# Reading an antibody interface on YaaA

A loop methionine, flexible and hydrophobic, sits just past a helix in this site on the S4 domain-containing protein YaaA from Thermodesulfobacteriota. The binder is an antibody Fv. All structures and binding effects here are computed, not measured.

Target sequence: MKIDTEFIKLDSFLKAVDVVCSGGEAKIIISEGMVSVNGEVELRRGRKLRPGDRVELGGNSFEVE

Starting design: VH: EVQLVQSGAEVKKPGSSVKVSCKASGGSFSTHTTSWVRQAPGQGLEWMGGIIPIFGLINYAQKFQGRVTITADESTSTAYMELSSLRSEDTAVYYCARPEEEKEGLRIWGQGTLVTVSS VL: NFMLTQPHSVSESPGKTVTISCTRSSGSIRASLVYWYQQRPGSAPTTVIYRFDERPSGVPDRFSGSIDSSSNSASLTISGLKTEDEADYYCQSMDVKLWAYVFGGGTKLTVL

Here is the predicted structure of the unmutated complex.
């Protein structure tokens, strides 16, 4: 996924790639340890994602560009 | 304090179905995963599937896909696991488990429900 | 899908230290949280370590968890062993790609 900003927060990214419908859904999935960033579990919904970061969850893998 | 209370032991014939209930008290039900884990006699723990009730998000272990149905009733804070086409190897103790508030993992376990499948 | 491998059994004397390993077969051990459960005969499991290395309230500080990226494993360490620690111990993680929980095969701890 391409971004025009310096970064995008993890919860916003999950909504932008249509994995979740809402920020509440993103918060629950992230807090349950269901998301990894760069091969490591991420528990912070506000994790800043920058170009080159890779997000994995539920059969999906996304790269921030 | 969150507690999970399961339905009582059952004896079933091969080919039938069993539905085990898991009632939660003392905490948020809808926003946390309720998982089902079984343990055959002398064997290890085996995850069967789980549900996050508020989203209807359900995941099943591949081994049980097609035979297991997991549901939840938010009005009674009760999760259900139904296993169909029972075989003798399905004889096990069936547990429900969930995270505690703000603490992930299967921290809270029900007492277990023994299901015996015999002809 | 990955497996978590534990030794089948370990034994050690009271007062000593034991370490139980949990090795992930594929993907990083850091890709998802690792939990440890204690199960005494006839009882439901109880959590002794969550989130790799955190202890729930009521769990003695002689229980500790760690991870080692180089061996792709998690470990449960029990120091000052007591006879009441005799139990089965399971590690558990999640396959983030499938949103499926994975248990290790379990380790029987005998305190001689």
């Amino acid at each position: 996924m391409k971004i025009d900003t310096e970064f995008i927060k993890l919860d916003s990214f999950l909504k932008a790639v249509d994995v979740v419908c809402s920020g509440g859904e993103a918060k629950i999935i992230i807090s349950e340890g269901m998301v990894s960033v760069n091969g490591e579990v991420e528990l912070r919904r506000g994790r800043k994602l920058r170009p080159g970061d890779r997000v994995e969850l539920g059969g999906n893998s996304f790269e921030v560009e | 304090e969150v507690q999970l209370v399961q339905s009582g032991a059952e004896v079933k014939k091969p080919g039938s179905s069993v539905k085990v209930s898991c009632k939660a008290s003392g905490g948020s039900f809808s926003t946390h995963t309720t998982s089902w884990v079984r343990q055959a006699p002398g064997q290890g723990l085996e995850w069967m599937g789980g549900i996050i009730p508020i989203f209807g998000l359900i995941n099943y272990a591949q081994k049980f896909q097609g035979r297991v149905t997991i549901t939840a009733d938010e009005s009674t804070s009760t999760a259900y696991m139904e296993l169909s086409s029972l075989r003798s190897e399905d004889t096990a103790v069936y547990y429900c488990a969930r995270p505690e508030e703000e603490k992930e993992g299967l921290r809270i376990w029900g007492q277990g429900t023994l299901v015996t499948v015999s002809s | 899908n990955f497996m978590l491998t534990q030794p089948h059994s370990v034994s050690e004397s009271p007062g000593k230290t034991v370490t139980i390993s949990c090795t992930r077969s594929s993907g990083s051990i850091r890709a998802s949280l690792v939990y440890w459960y204690q199960q005494r005969p006839g009882s439901a499991p109880t959590t002794v370590i969550y989130r790799f290395d955190e202890r729930p309230s009521g769990v003695p500080d002689r229980f500790s968890g760690s991870i080692d990226s180089s061996s792709n494993s998690a470990s449960l360490t029990i120091s000052g062993l007591k006879t009441e620690d005799e139990a089965d111990y399971y590690c558990q993680s999640m396959d983030v790609k499938l949103w499926a929980y994975v248990f290790g095969g379990g380790t029987k701890l005998t305190v001689l």

Binder residues carry H: (heavy chain) or L: (light chain), and target residues have no prefix. Numbering is sequential along each chain, not by an antibody scheme. Each variant is built on and compared with the baseline, the best design so far.

## CDR-H3 and CDR-L3, around E32 and M34

Problem: Is H:K103→G a predicted gain-of-affinity substitution?

Solution: Yes, predicted affinity improves, and this becomes the baseline. Lysine has no steady partner, whereas the glycine backbone hydrogen-bonds to E32, perhaps because CDR-H3 can settle differently. H:I52 loses its packing on I28, as does L:R51 on L43.

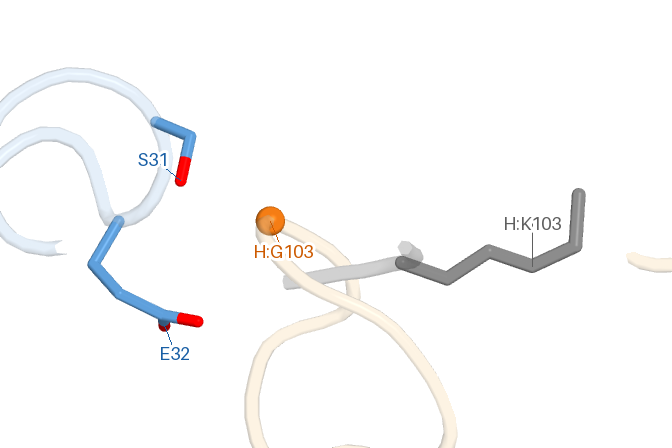
H:K103→G near S31 and E32, with the old binder laid onto the new pose (old side chain gray, new orange, target residues blue). Throughout, dashed lines are the polar contacts of just the one model drawn; the text counts only contacts that most of the models share.

Problem: Gain, loss or no change from L:F52→I with L:W99→F?

Solution: A large predicted loss. In the baseline, L:F52 rests on V41, while L:W99 lies against I29, M34, L57 and G58 and hydrogen-bonds to the M34 backbone. Phenylalanine cannot donate that bond, but the variant has no reliable pose to confirm a cause.

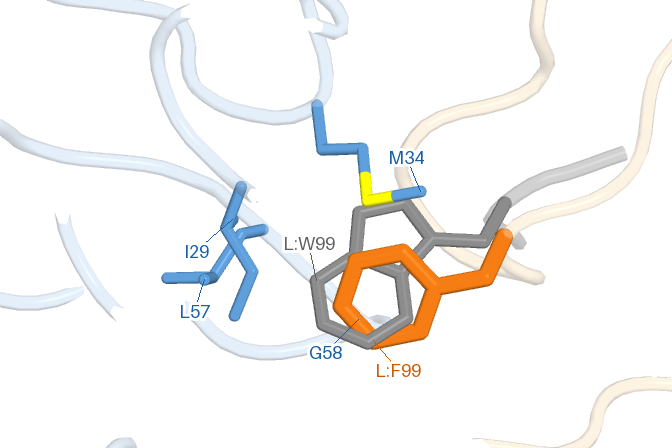
L:W99→F beside I29, M34, L57 and G58.

Problem: Does H:G103→E reduce modelled binding?

Solution: Yes, modelled binding falls. Glutamate only grazes S31, and the backbone bond to E32 disappears. New E32 contacts from H:T33 and H:E104 apparently cannot compensate.

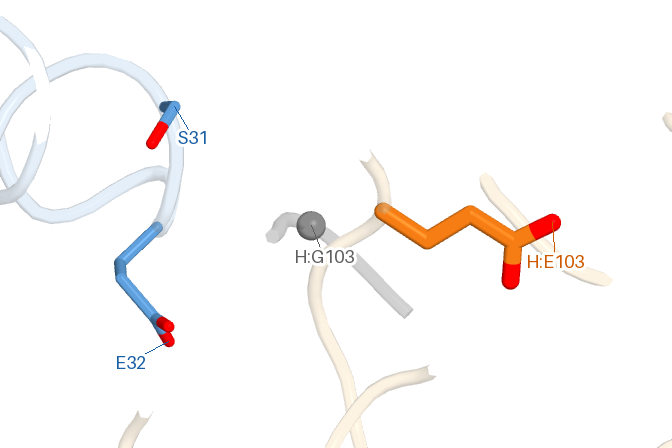
H:G103→E near S31 and E32.

Problem: Does L:M94→R with L:W99→Y do anything to predicted binding at all?

Solution: Yes, it greatly weakens predicted binding. Both original residues pack against M34, and the variant cannot be placed confidently. A charge and a smaller ring may suit this hydrophobic patch poorly, though their effects are not separated.

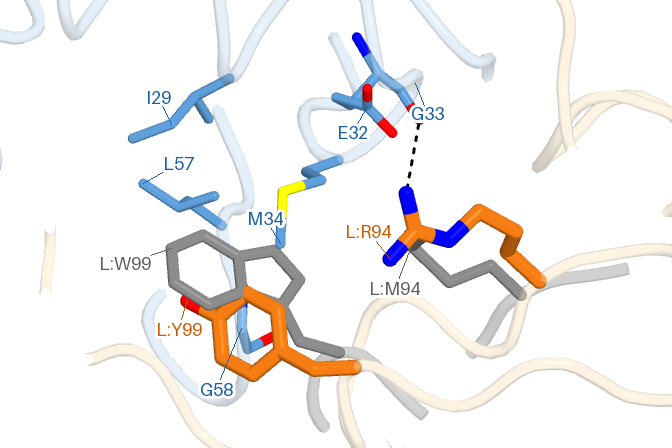
L:M94→R and L:W99→Y around I29, M34, L57 and G58.

Problem: Is H:P99→V with L:R51→E expected to raise affinity?

Solution: No, expected affinity drops sharply. Valine loses proline's faint touch on E32, while L:51 skims L43 either way. H:T33 gains a hydrogen bond to E32 but H:G103 loses its own, suggesting a reshaped CDR-H3, although either substitution could be responsible.

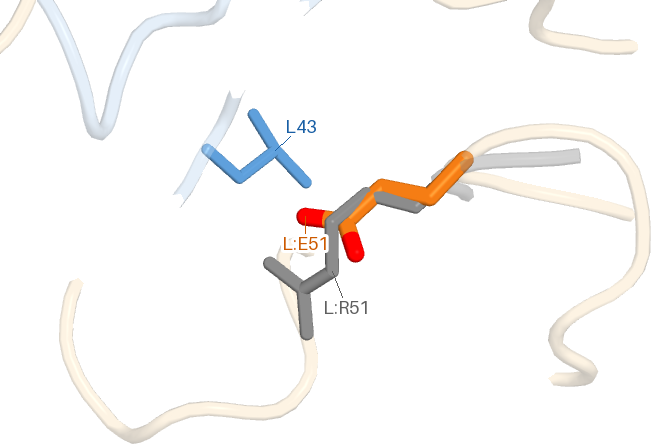
L:R51→E beside L43.

Problem: Gain, loss or no change from L:V96→W with L:W99→N?

Solution: A large computed loss. L:96 keeps M34 but trades V35 packing and a backbone bond with G58 for packing and a hydrogen bond at G33. Asparagine scarcely reaches G58, L:M94 leaves M34, and L:K97 loses its backbone bond with G59. A tryptophan elsewhere in CDR-L3 seems no replacement for L:W99.

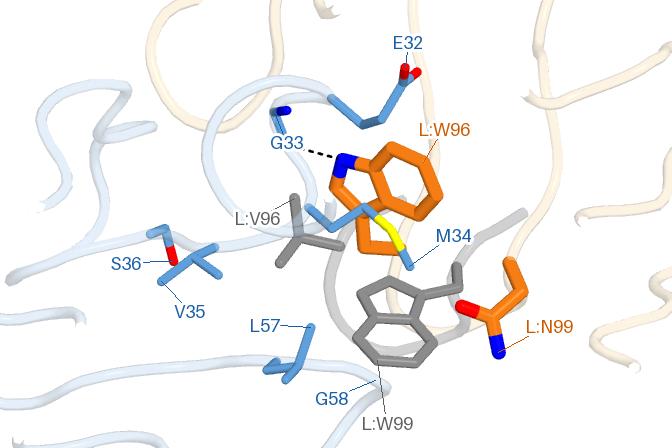
L:V96→W and L:W99→N around G33, M34, V35 and G58.

## The helix face and the V41 loop

Problem: Does H:I52→W with L:V96→I reduce predicted binding?

Solution: No, predicted binding increases, and both enter the baseline. H:I52 packs only on M34, whereas tryptophan also spans I28, I29 and E32. L:I96 keeps valine's contacts and adds E56. Nearby, H:F55 gains I29 and H:T31 loosens from I28. Broader packing plausibly helps, though neither substitution is tested alone.

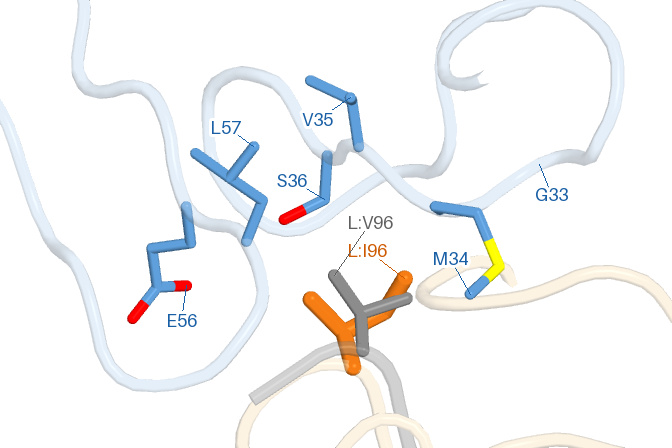
L:V96→I beside M34, V35 and E56.

Problem: Does L:S32→W do anything to modelled binding?

Solution: Yes, modelled binding is much weaker. Serine only brushes V41. Tryptophan packs there and bonds to the G33 backbone, but the bonds from H:G103 to E32 and L:R30 to V41 vanish. Its bulk probably displaces its neighbours.

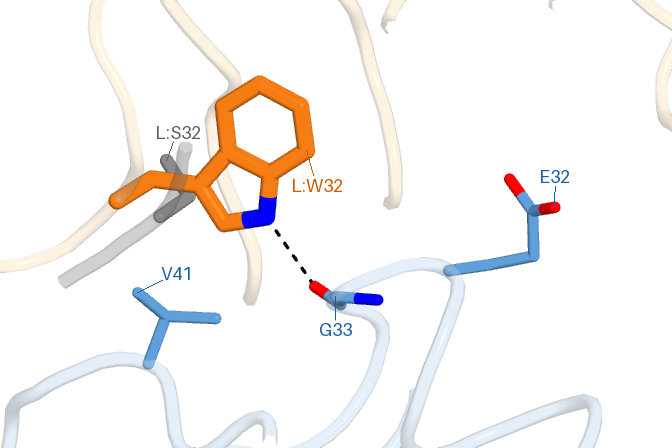
L:S32→W near E32, G33 and V41.

Problem: Is H:T33→I with L:S32→A a predicted gain-of-affinity pair?

Solution: Yes, predicted affinity improves, and both are carried forward. Threonine has no stable contact, while isoleucine joins the hydrophobic group around M34. Alanine, like serine, just grazes V41. The added packing is a plausible explanation, but the credit belongs to the pair.

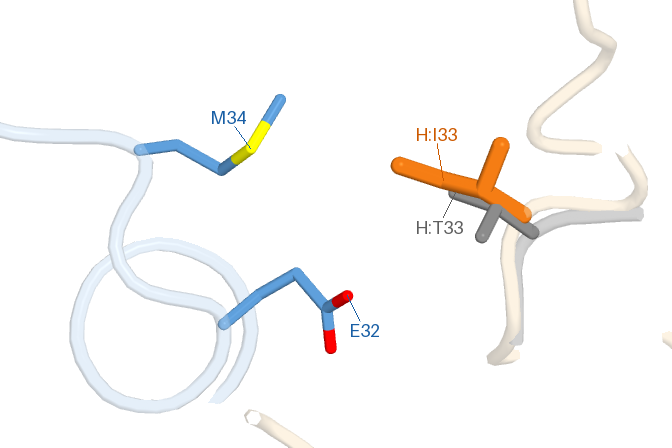
H:T33→I beside E32 and M34.

## The helix end and L43

Problem: Gain, loss or no change from H:E102→P?

Solution: Essentially no predicted change, so the baseline stays. Both residues pack against S31, suggesting that this contact needs no charge. H:I33 adds packing on E32 without evident benefit.

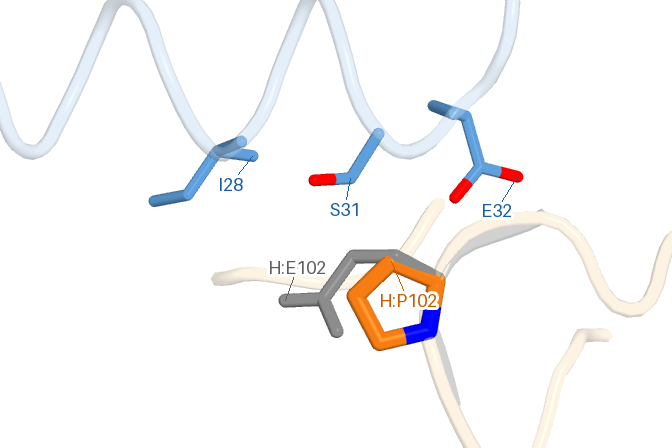
H:E102→P near I28, S31 and E32.

Problem: Does H:G103→N with L:M94→L reduce computed binding?

Solution: No, computed binding holds, though neither is kept. Asparagine preserves the backbone bond to E32, packs there and bonds to the S31 backbone. Leucine still covers M34. Across the residues seen at H:103, the E32 bond appears to matter more than glycine itself.

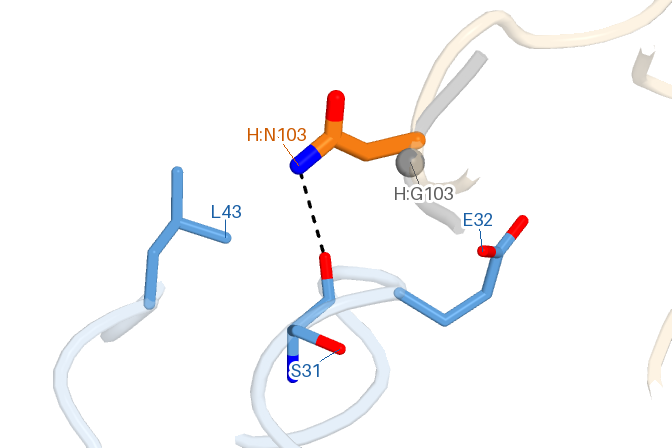
H:G103→N with S31, E32 and L43.

Problem: Does L:R51→P affect predicted binding at all?

Solution: Yes, predicted binding weakens severely. Arginine hardly touches L43, so losing that contact explains little. L:F52 shifts from V41 to L43 and L:I96 leaves V35, hinting that proline distorts CDR-L2.

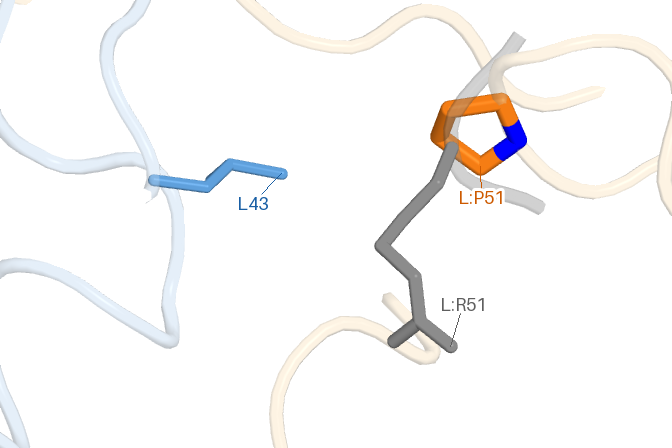
L:R51→P beside L43.

## The M34 patch and its flanks

Problem: Is H:W52→I with L:M94→S expected to raise affinity?

Solution: No, expected affinity falls steeply. Isoleucine retains only a glancing contact with I28, and serine does not hold M34. H:I33 also loses M34, and H:F55 loses I29. Together, the smaller side chains seem to dismantle the hydrophobic cluster.

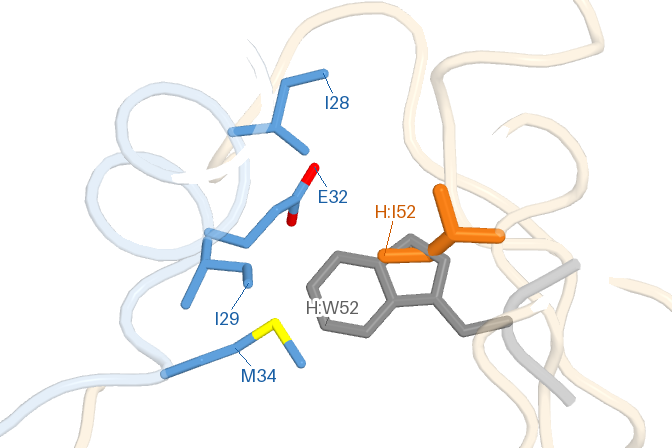
H:W52→I with I28, I29, E32 and M34.

Problem: Gain, loss or no change from H:P99→L?

Solution: A large modelled loss. Leucine packs on E32 more fully than proline, and H:H32 gains a bond there, but H:E102 leaves S31 and H:G103 loses its E32 bond. The valine variant loses that bond too, so proline probably holds CDR-H3 in shape.

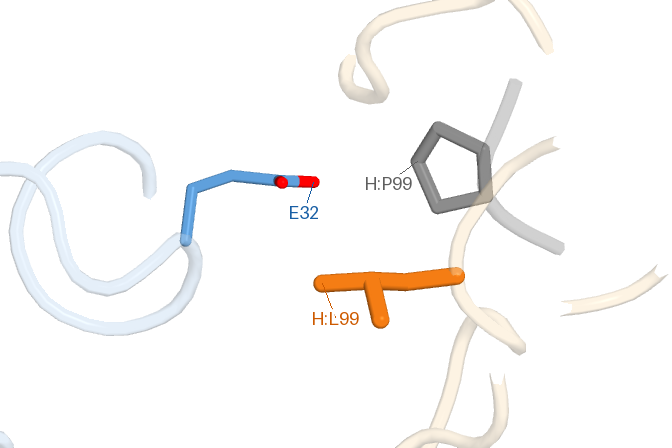
H:P99→L beside E32.

Problem: Does H:T31→I with L:M94→L reduce predicted binding?

Solution: No, predicted binding is about the same, and the baseline stands. H:31 skims I28 with either side chain, and leucine again takes methionine's place against M34, consistent with their similar size and hydrophobicity.

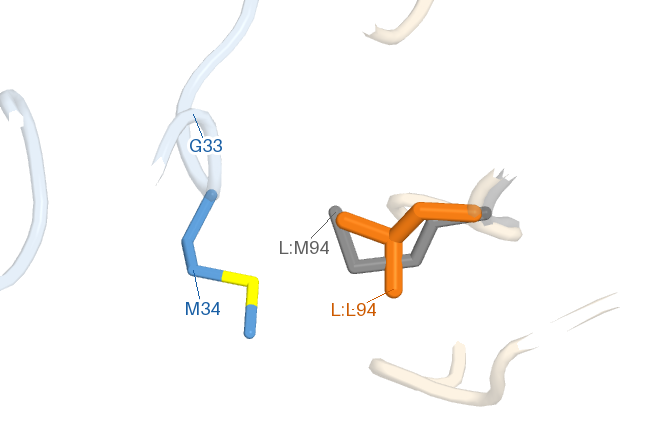
L:M94→L near G33 and M34.

Problem: Does L:A32→F with L:L33→I do anything to computed binding?

Solution: Yes, computed binding is far weaker. Phenylalanine packs on G33 instead of brushing V41, and isoleucine keeps G33 and L43 but loses V41. The L:A31 backbone bond with V41 and H:I33 packing on M34 also go. Crowding at L:32 would match the tryptophan result, though L:I33 may contribute.

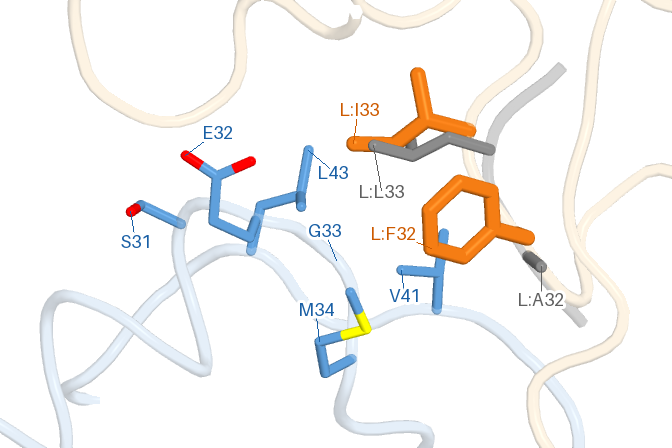
L:A32→F and L:L33→I around G33, M34, V41 and L43.

Problem: Is H:F55→Y with L:W99→L a predicted gain-of-affinity pair?

Solution: No, predicted affinity is greatly reduced. In the baseline, H:F55 covers E25, I28 and I29, and L:W99 bridges I29, M34, L57 and G58. Leucine lacks tryptophan's broad ring and hydrogen-bond donor, but without a dependable pose the cause remains uncertain.

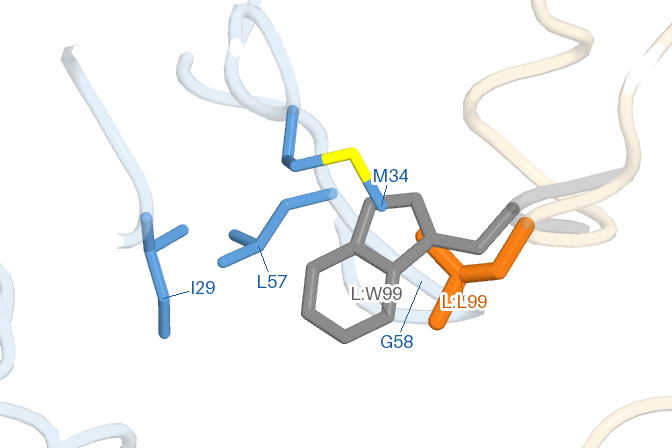
L:W99→L near I29, M34, L57 and G58, with the variant laid onto the baseline's pose.

## The whole interface

The best design carries H:T33→I, H:I52→W, H:K103→G, L:S32→A and L:V96→I. It is predicted to bind far better than the start, with a confidently modelled interface.

Final design: VH: EVQLVQSGAEVKKPGSSVKVSCKASGGSFSTHITSWVRQAPGQGLEWMGGIWPIFGLINYAQKFQGRVTITADESTSTAYMELSSLRSEDTAVYYCARPEEEGEGLRIWGQGTLVTVSS VL: NFMLTQPHSVSESPGKTVTISCTRSSGSIRAALVYWYQQRPGSAPTTVIYRFDERPSGVPDRFSGSIDSSSNSASLTISGLKTEDEADYYCQSMDIKLWAYVFGGGTKLTVL

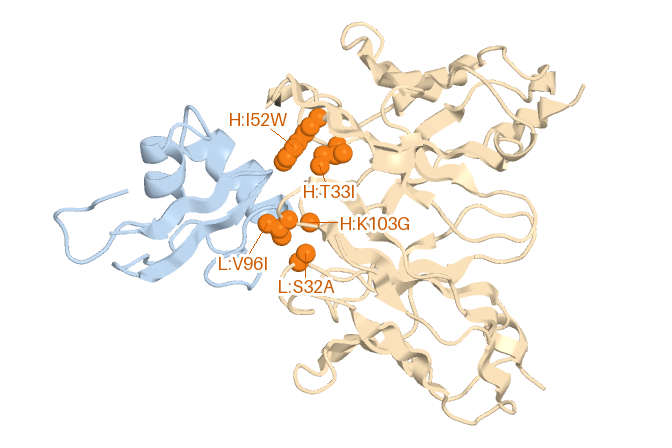
The final complex, with the target pale blue, the binder pale orange and side chains that differ from the start as orange spheres.

The predictions favor a hydrophobic enclosure for M34 and the adjoining helix: aromatics at H:W52 and H:F55, isoleucines at H:33 and L:96, methionine or leucine at L:94, and tryptophan at L:99, which both packs and donates a hydrogen bond. Every variant lacking L:W99 fares much worse, although each carries a second substitution.

Around that core, they favor backbone hydrogen bonds from H:103 to E32, L:R30 and L:A31 to V41, L:I96 to G58, and L:K97 to G59. L:K97 also forms a salt bridge with E56, while L:L33 and L:F52 cover V41. Glycine or asparagine suits H:103, proline suits H:99, and a small residue suits L:32, whereas H:31 and H:102 tolerate the changes tried.

The predictions argue against lysine or glutamate at H:103, proline at L:51, bulk at L:32, and smaller or charged replacements around M34. Added side-chain contacts are disfavored when they cost the backbone bonds.